# Shaping a two-helix minibinder for a DUF5405 protein

A tyrosine in a loop between two helices stands out in this site on a DUF5405 domain-containing protein from Oscillospiraceae. Nearby, the helices present a hydrophobic surface edged with acidic side chains.

Target sequence: MINLTLGDYRICTLENGTIALCERHIISKRSSPNLGKTVERVIGHHSSLKSALSAYTAREMASDDYCAETVEQLEAVLDNIASRIEKALEGINHD

Starting binder, 63 residues: NRARRYRRLLSLARQLKERLQSEAAGGDNSSAARRRSVLLTLAEIMISFLEKQIRAEAAAASQ

The predicted pose of the binder on its target:
């Protein structure tokens, strides 16, 4: 059973062993009675953890909030993603 | 402009990949080597994604 939290994303195993990439979103609509609650949507299905991690990485890279102008800045961004993945993988082993 | 940003990122990702591959050629089996391998894999994923996006935008512009 896989259940990895990666920032606003989650990678988890479905009942049939398929791996899902999910996007978590906190409701911010002021008129909503569910304001502040977390909504989660499946945005992809994958046959392996590597494929799901690839999709997660691509989604992070497509974000408009992120820019890299130098190789060092890009390396720092990827290093942060790698740390997030490693931390999540440690969590699998500790229940 | 998204296309220009993607081309800039692609250039940086390719440079990073080449640097990481050059460092890996040193034959080091430490935990630093494992981290470098992870970073190399992520850079390759980014390159593949960016190439795909740039190709799609170029195709749309040719219509």

All structures and changes in binding here come from prediction, not measurement. Each design mutates the running best and is compared with it, beginning with the starting binder.

## Both helices against the target

What does L12F+R19M do on the binder's first helix?

Result: The design scores far below the start. Binder L12 originally packs against target A68, E69, T70 and V71, while R19 forms a salt bridge with target E75. The mutant has no reliable pose. Phenylalanine may crowd the loop and methionine cannot pair with an acid, but their effects cannot be separated.

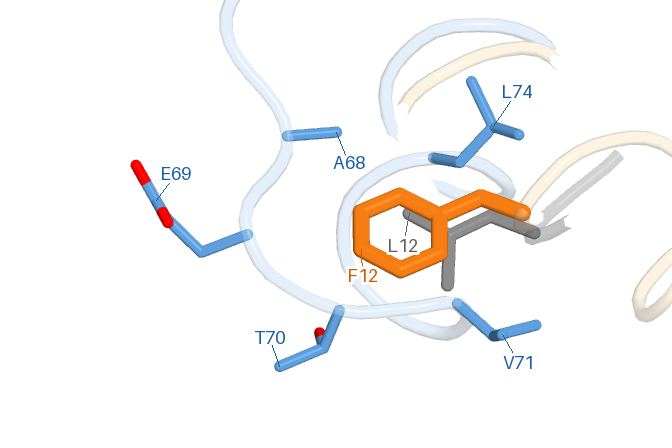
L12F beside target A68, E69, T70 and V71, with the old side chain gray, the new one orange and target residues blue. Dashes in these pictures mark polar contacts in a single prediction; the text counts only contacts that most of the models share.

How does L9K+M46L, one mutation on each helix, compare?

Result: The modelled interface is about as good, and the start remains the running best. Leucine at 46 keeps methionine's contacts with target M61 and L74, as suits a similar hydrophobic side chain. Position 9 goes from grazing target A68 and L74 to grazing M61, S63, D64 and Y66, and binder L12 loses target A68.

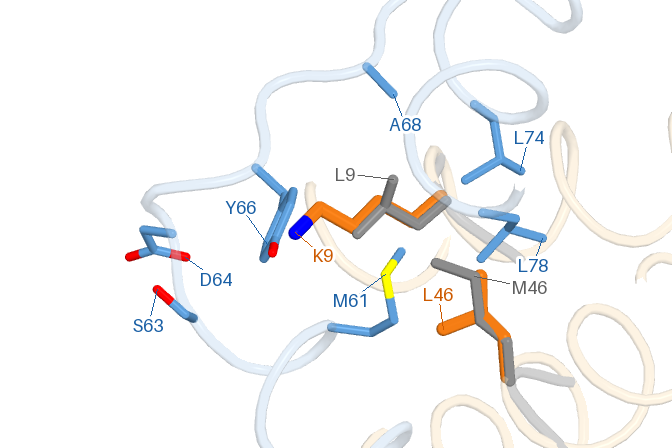
M46L and L9K near target M61, D64, Y66 and L74.

What follows from the charge changes R5D+L16E+L39R?

Result: This design is much less likely to bind, by the model, and has no dependable pose. Aspartate replaces the arginine paired with target D64, inviting repulsion. Charges also replace binder L16, which covers target V71, L74 and E75, and L39, which covers target L78 and D79. Any of these could be costly.

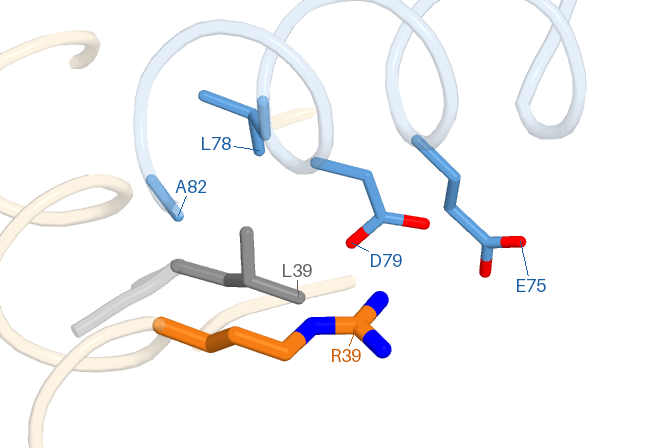
L39R among target E75, L78, D79 and A82.

How does the binder respond to R19W+L42Y+A43L?

Result: It scores below the start. Binder R19 gives up the charge that pairs with target E75, L42 normally nestles among target T57, L78, I81 and A82, and A43 only brushes L78. Crowding by larger side chains is plausible, but the new pose is too uncertain to show it.

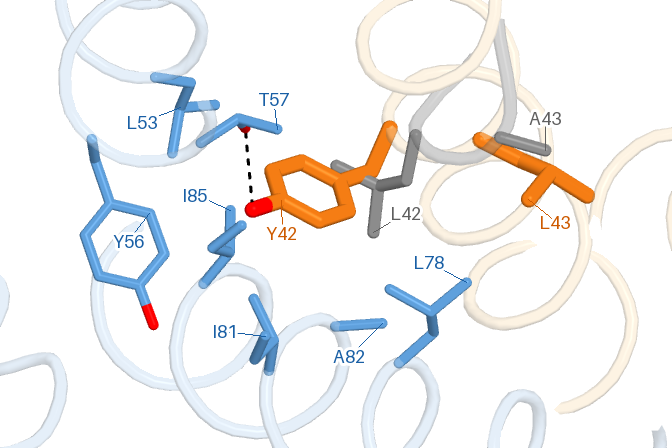
L42Y and A43L near target T57, L78, I81 and A82.

What happens when L12N+M46T introduces two polar side chains?

Result: The modelled interface improves, making this the running best. Binder N12 still packs against target T70 and V71, and now hydrogen-bonds to the backbone of A68 and E69. An amide suits exposed loop backbone, which leucine can only cover. Binder T46 keeps target M61, though both it and L16 lose target L74. The hydrogen bonds are a likely source of the gain, but neither mutation is tested alone.

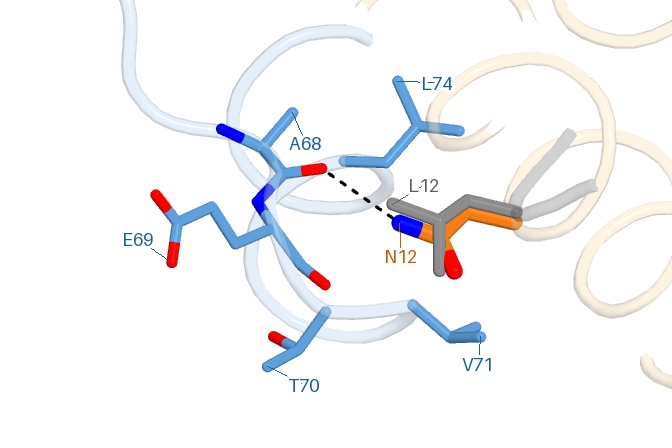
L12N beside target A68, E69, T70 and V71.

## The second helix and its surroundings

What comes of V38M+A56E on the second helix?

Result: This is expected to be a stronger binder, and both mutations carry forward. Valine at 38 reaches only target A82, whereas the longer, flexible methionine also reaches I85 and E86. That wider coverage probably helps. Binder position 56 has no steady target contact before or after.

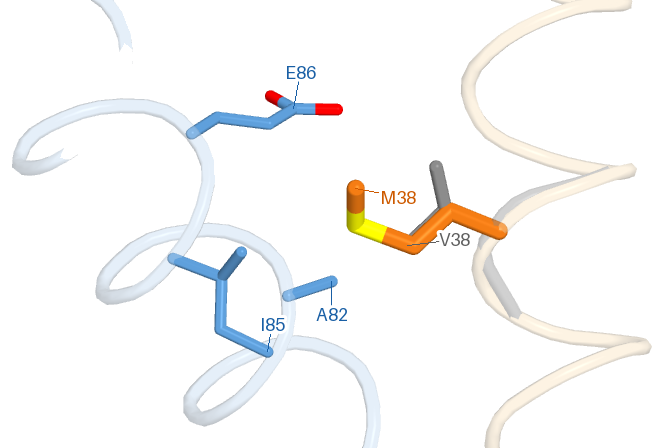
V38M next to target A82, I85 and E86.

Does A25R+T41F+E44T change the prediction?

Result: The design scores above the running best and replaces it. None of the original three residues contacts the target steadily, but binder F41 now packs against target K50 and L53. A ring can cover both a leucine and the hydrocarbon stem of a lysine, so this is the likeliest contributor. Binder R25 and T44 make no lasting contact.

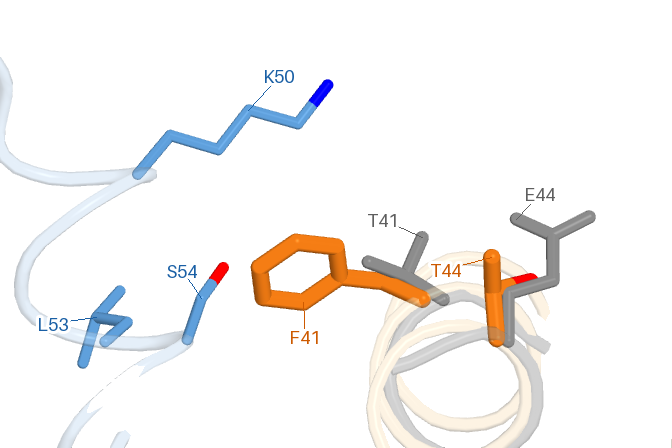
T41F and E44T with target K50, L53 and S54.

What is the effect of R19K+L39E?

Result: The modelled interface deteriorates sharply, leaving no trustworthy pose. Lysine keeps the charge with which binder R19 meets target E75, though with different reach and geometry. Glutamate replaces the leucine lying on target L78 and D79. Putting an acid beside D79 is the more obvious chemical problem, though lysine may also contribute.

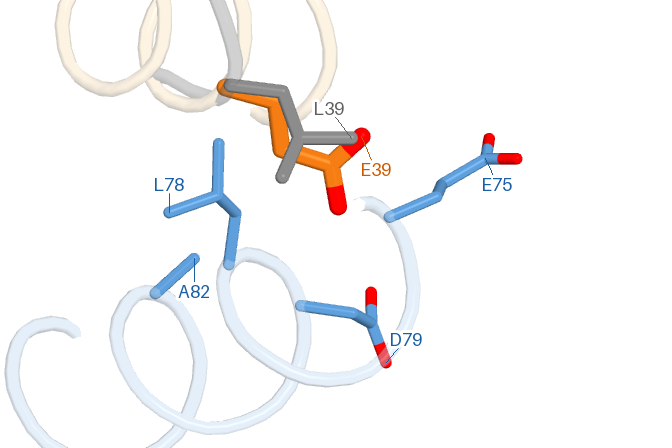
L39E facing target E75, L78 and D79.

Where does R5Y+L39P+L42P leave the binder?

Result: It is expected to be a far weaker binder, and cannot be placed with confidence. In the running best, R5 hydrogen-bonds to target Y66 and the backbone of S63, while L39 and L42 both cover target L78. Proline lacks the backbone NH that a helix needs, so two in one turn probably distort this binding surface.

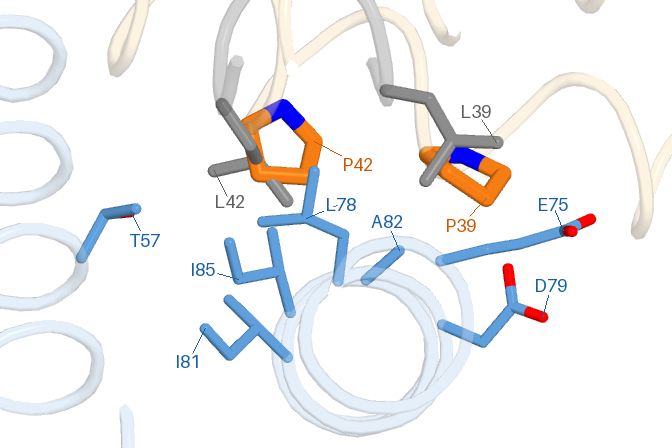
L42P and L39P near target T57, L78, D79 and I81.

How does L39R+F41I fare?

Result: The design scores far below the running best. Binder R39 forms salt bridges with target E75 and D79 but gives up leucine's packing on L78. Binder R35 loses its bonds to target D79 and its contact with A82, and I41 loses the ring's hold on target K50 and L53. The new charge pairs apparently cannot repay these losses.

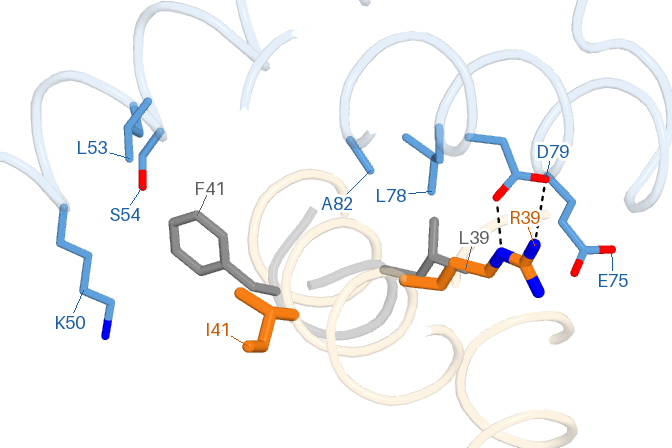
L39R and F41I with target K50, L53, E75, L78 and D79.

## Along the target's helices

What does L16H+R19T do to neighboring turns of the first helix?

Result: Binding becomes much less likely, by the model, and no convincing pose emerges. Binder L16 had packed on target V71 and E75, with R19 pairing with E75. Histidine is more polar than leucine, and threonine is short and neutral, so both ways of engaging this patch may suffer.

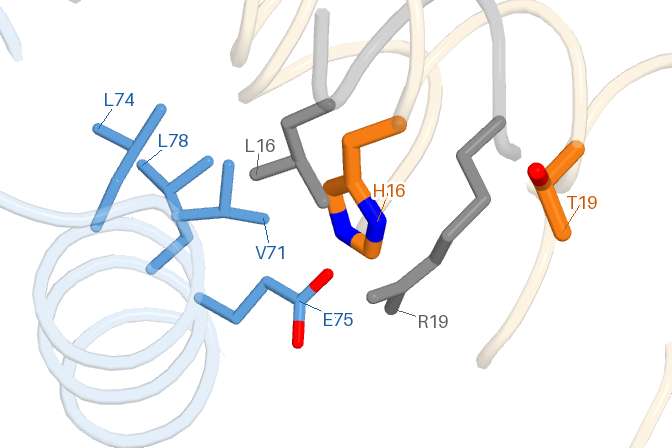
L16H and R19T opposite target V71, L74 and E75.

How does R19Y+A43L+I45Q compare?

Result: The modelled interface deteriorates. Binder Y19 only skims target E75, losing the salt bridge. L43 packs on target L78, which alanine merely brushed, while Q45 keeps target S54 but loses T57. The first helix gains contacts with target A62 and D64, yet binder N12 loses its hydrogen bond to target A68 and its packing on T70. The lost interactions seem to outweigh the added ones.

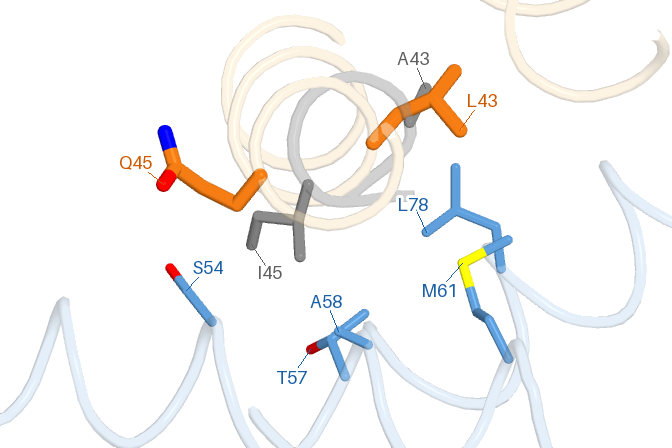
I45Q and A43L near target S54, T57 and L78.

What about S22A+A32V+I45A?

Result: This design is more likely to bind, by the model, and becomes the running best. Binder A45 retains isoleucine's contacts with target S54 and T57, and F41 now reaches S54 too. A small, helix-favoring residue may let the surfaces settle together. Binder positions 22 and 32 have no steady target contact either way, though indirect effects remain possible.

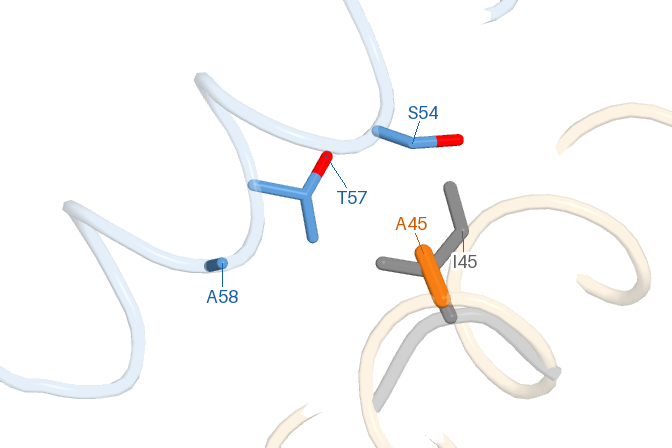
I45A against target S54, T57 and A58.

What happens with Y6T+A13F+L16Y, all on the first helix?

Result: It scores far below the running best and lacks a reliable pose. Beforehand, binder Y6 and A13 only graze target A62 and L74, respectively, while L16 packs on target V71 and E75. Two new rings on adjacent turns may need more room than this surface offers.

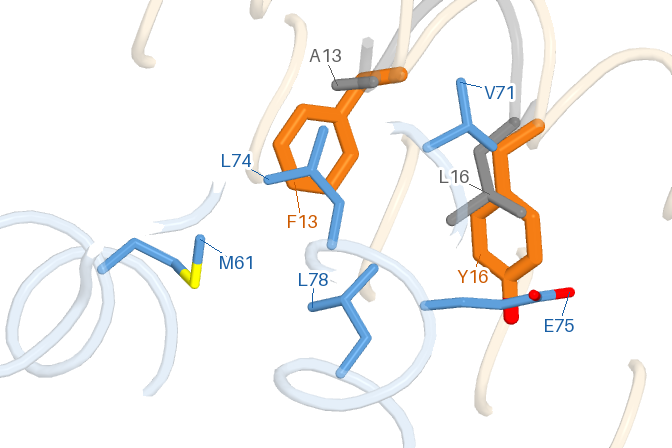
L16Y and A13F near target V71, L74 and E75.

How does N12D+L42N alter the interface?

Result: A much weaker binder is expected. Binder D12 keeps only target V71, losing the backbone hydrogen bonds, plausibly because aspartate has no amide hydrogens to donate. Binder N42 hydrogen-bonds to target T57 and the backbone of L78, but loses leucine's packing on I81 and A82. Polar bonds appear to be a poor exchange in this largely hydrophobic pocket.

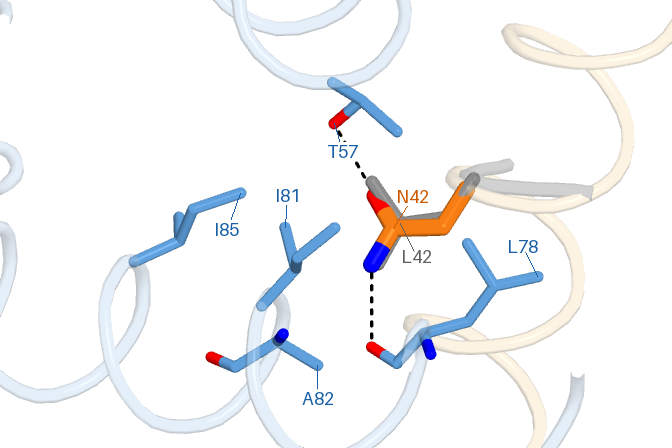
L42N among target T57, L78, I81 and A82.

## The acidic rim, the loop and nearby packing

What does R5K+L39F produce?

Result: The modelled interface deteriorates greatly. Binder R5 had engaged target S63, D64 and Y66, but lysine holds none steadily, suggesting that arginine's branched hydrogen-bonding group matters beyond its charge. Binder F39 contacts target D79 and A82 but leaves L78. As with arginine at 39, losing L78 accompanies a large drop.

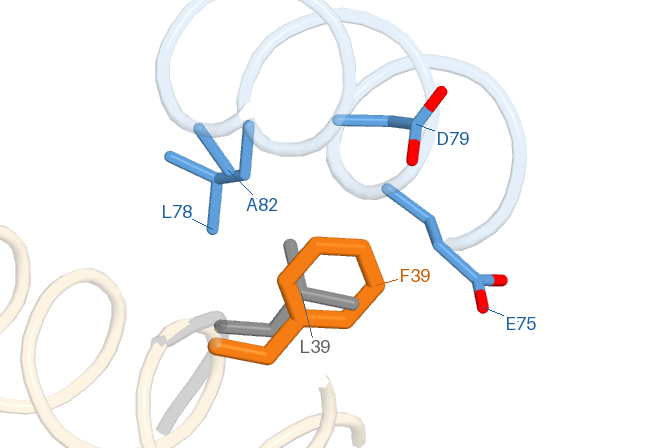
L39F near target L78, D79 and A82.

What follows from R2K+R35E+A45G?

Result: The design is far less likely to bind, by the model. Binder R35 had formed salt bridges with target D79 and E86, hydrogen bonds with S83 and the D79 backbone, and packing on A82 and E86. Glutamate retains none of this and is probably repelled. Binder G45 loses target T57, scarcely reaches S54 and may loosen the helix. Binder position 2 stays out of steady contact.

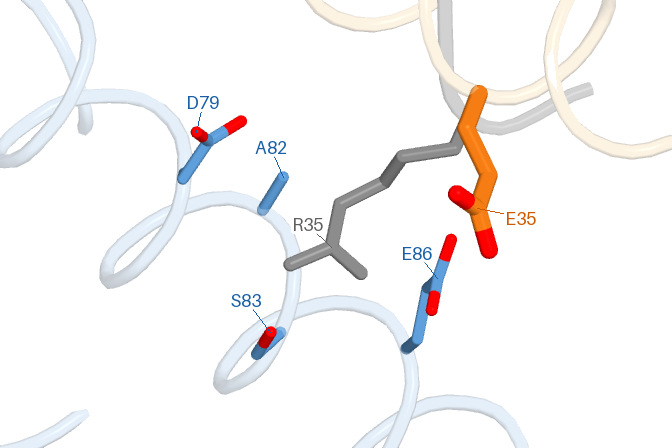
R35E facing target D79, A82, S83 and E86.

How does replacing two alanines, A13I+A43S, turn out?

Result: It scores far below the running best. Binder I13 packs on target L74, which alanine only grazed, and S43 brushes target L78 much as before. Binder R5 and L9 gain other contacts, but both lose target Y66, and L9 also loses A68. Isoleucine may shift the first helix, though the contacts do not clearly explain so large a drop.

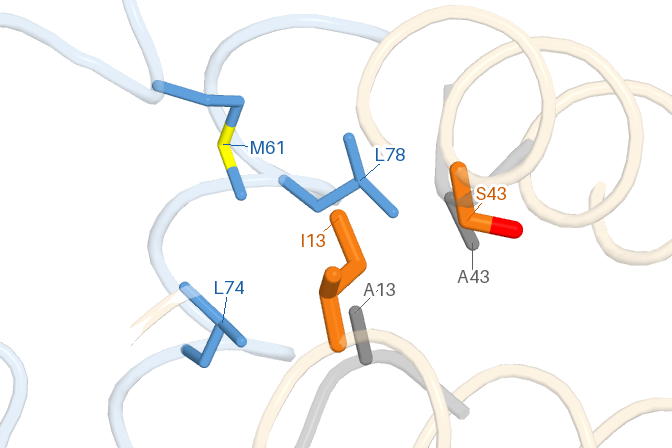
A13I and A43S near target M61, L74 and L78.

What does A3L+N12L+E56R do?

Result: This is expected to be a weaker binder. Leucine at 12 packs along target A68 to V71 but cannot make asparagine's backbone hydrogen bonds. Binder L16 regains target L74, while R5 and L9 lose Y66 and L9 loses A68. Binder positions 3 and 56 make no steady contact. This supports a role for N12 without isolating it.

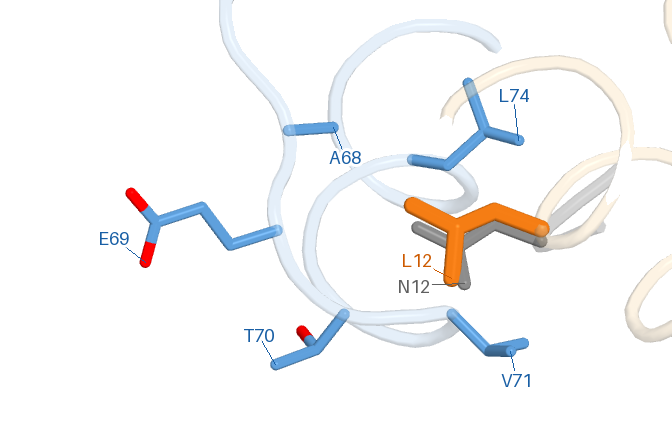
N12L beside target A68, E69, T70 and V71.

## The whole interface

The best design overall is the one that adds S22A+A32V+I45A to the mutations already kept: L12N+M46T, V38M+A56E and A25R+T41F+E44T. It scores far above the start, and its predicted interface is confident.

Final binder: NRARRYRRLLSNARQLKERLQAEARGGDNSSVARRRSMLLFLATATISFLEKQIREEAAAASQ

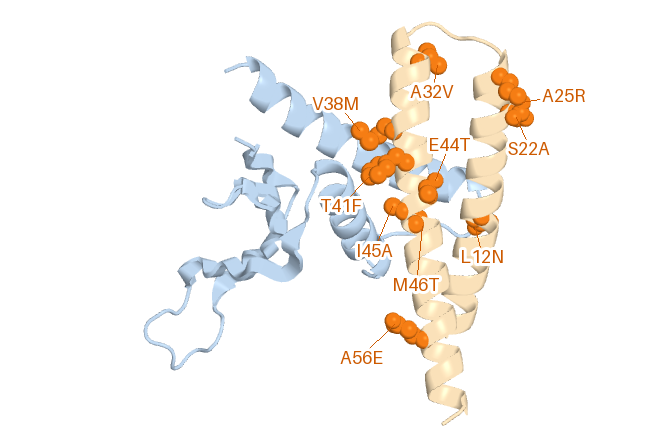
The final complex, with the target pale blue, the binder pale orange and side chains that differ from the start as orange spheres.

Because the mutations come in groups, the preferences at individual positions are inferences.

In the center, the predictions favor leucines at binder 39 and 42 over target L78, and at 16 against target V71. Binder M38 extends the packing to target I85, and F41 to target K50 and L53. Small A45 fits against target S54 and T57, while T46 and F49 cover target M61.

Around the rim, they favor arginines: binder R5 for target D64 and its loop, R19 for E75, and R35 for D79 and E86. Binder N12 supplies a neutral amide for the backbone of target A68 and E69.

The predictions argue against acids facing the target's acids, proline or glycine in the binding helix, and charged, polar or aromatic replacements for the three leucines. They favor leaving alanine at binder 13 and 43, where every design with a substitution scores lower.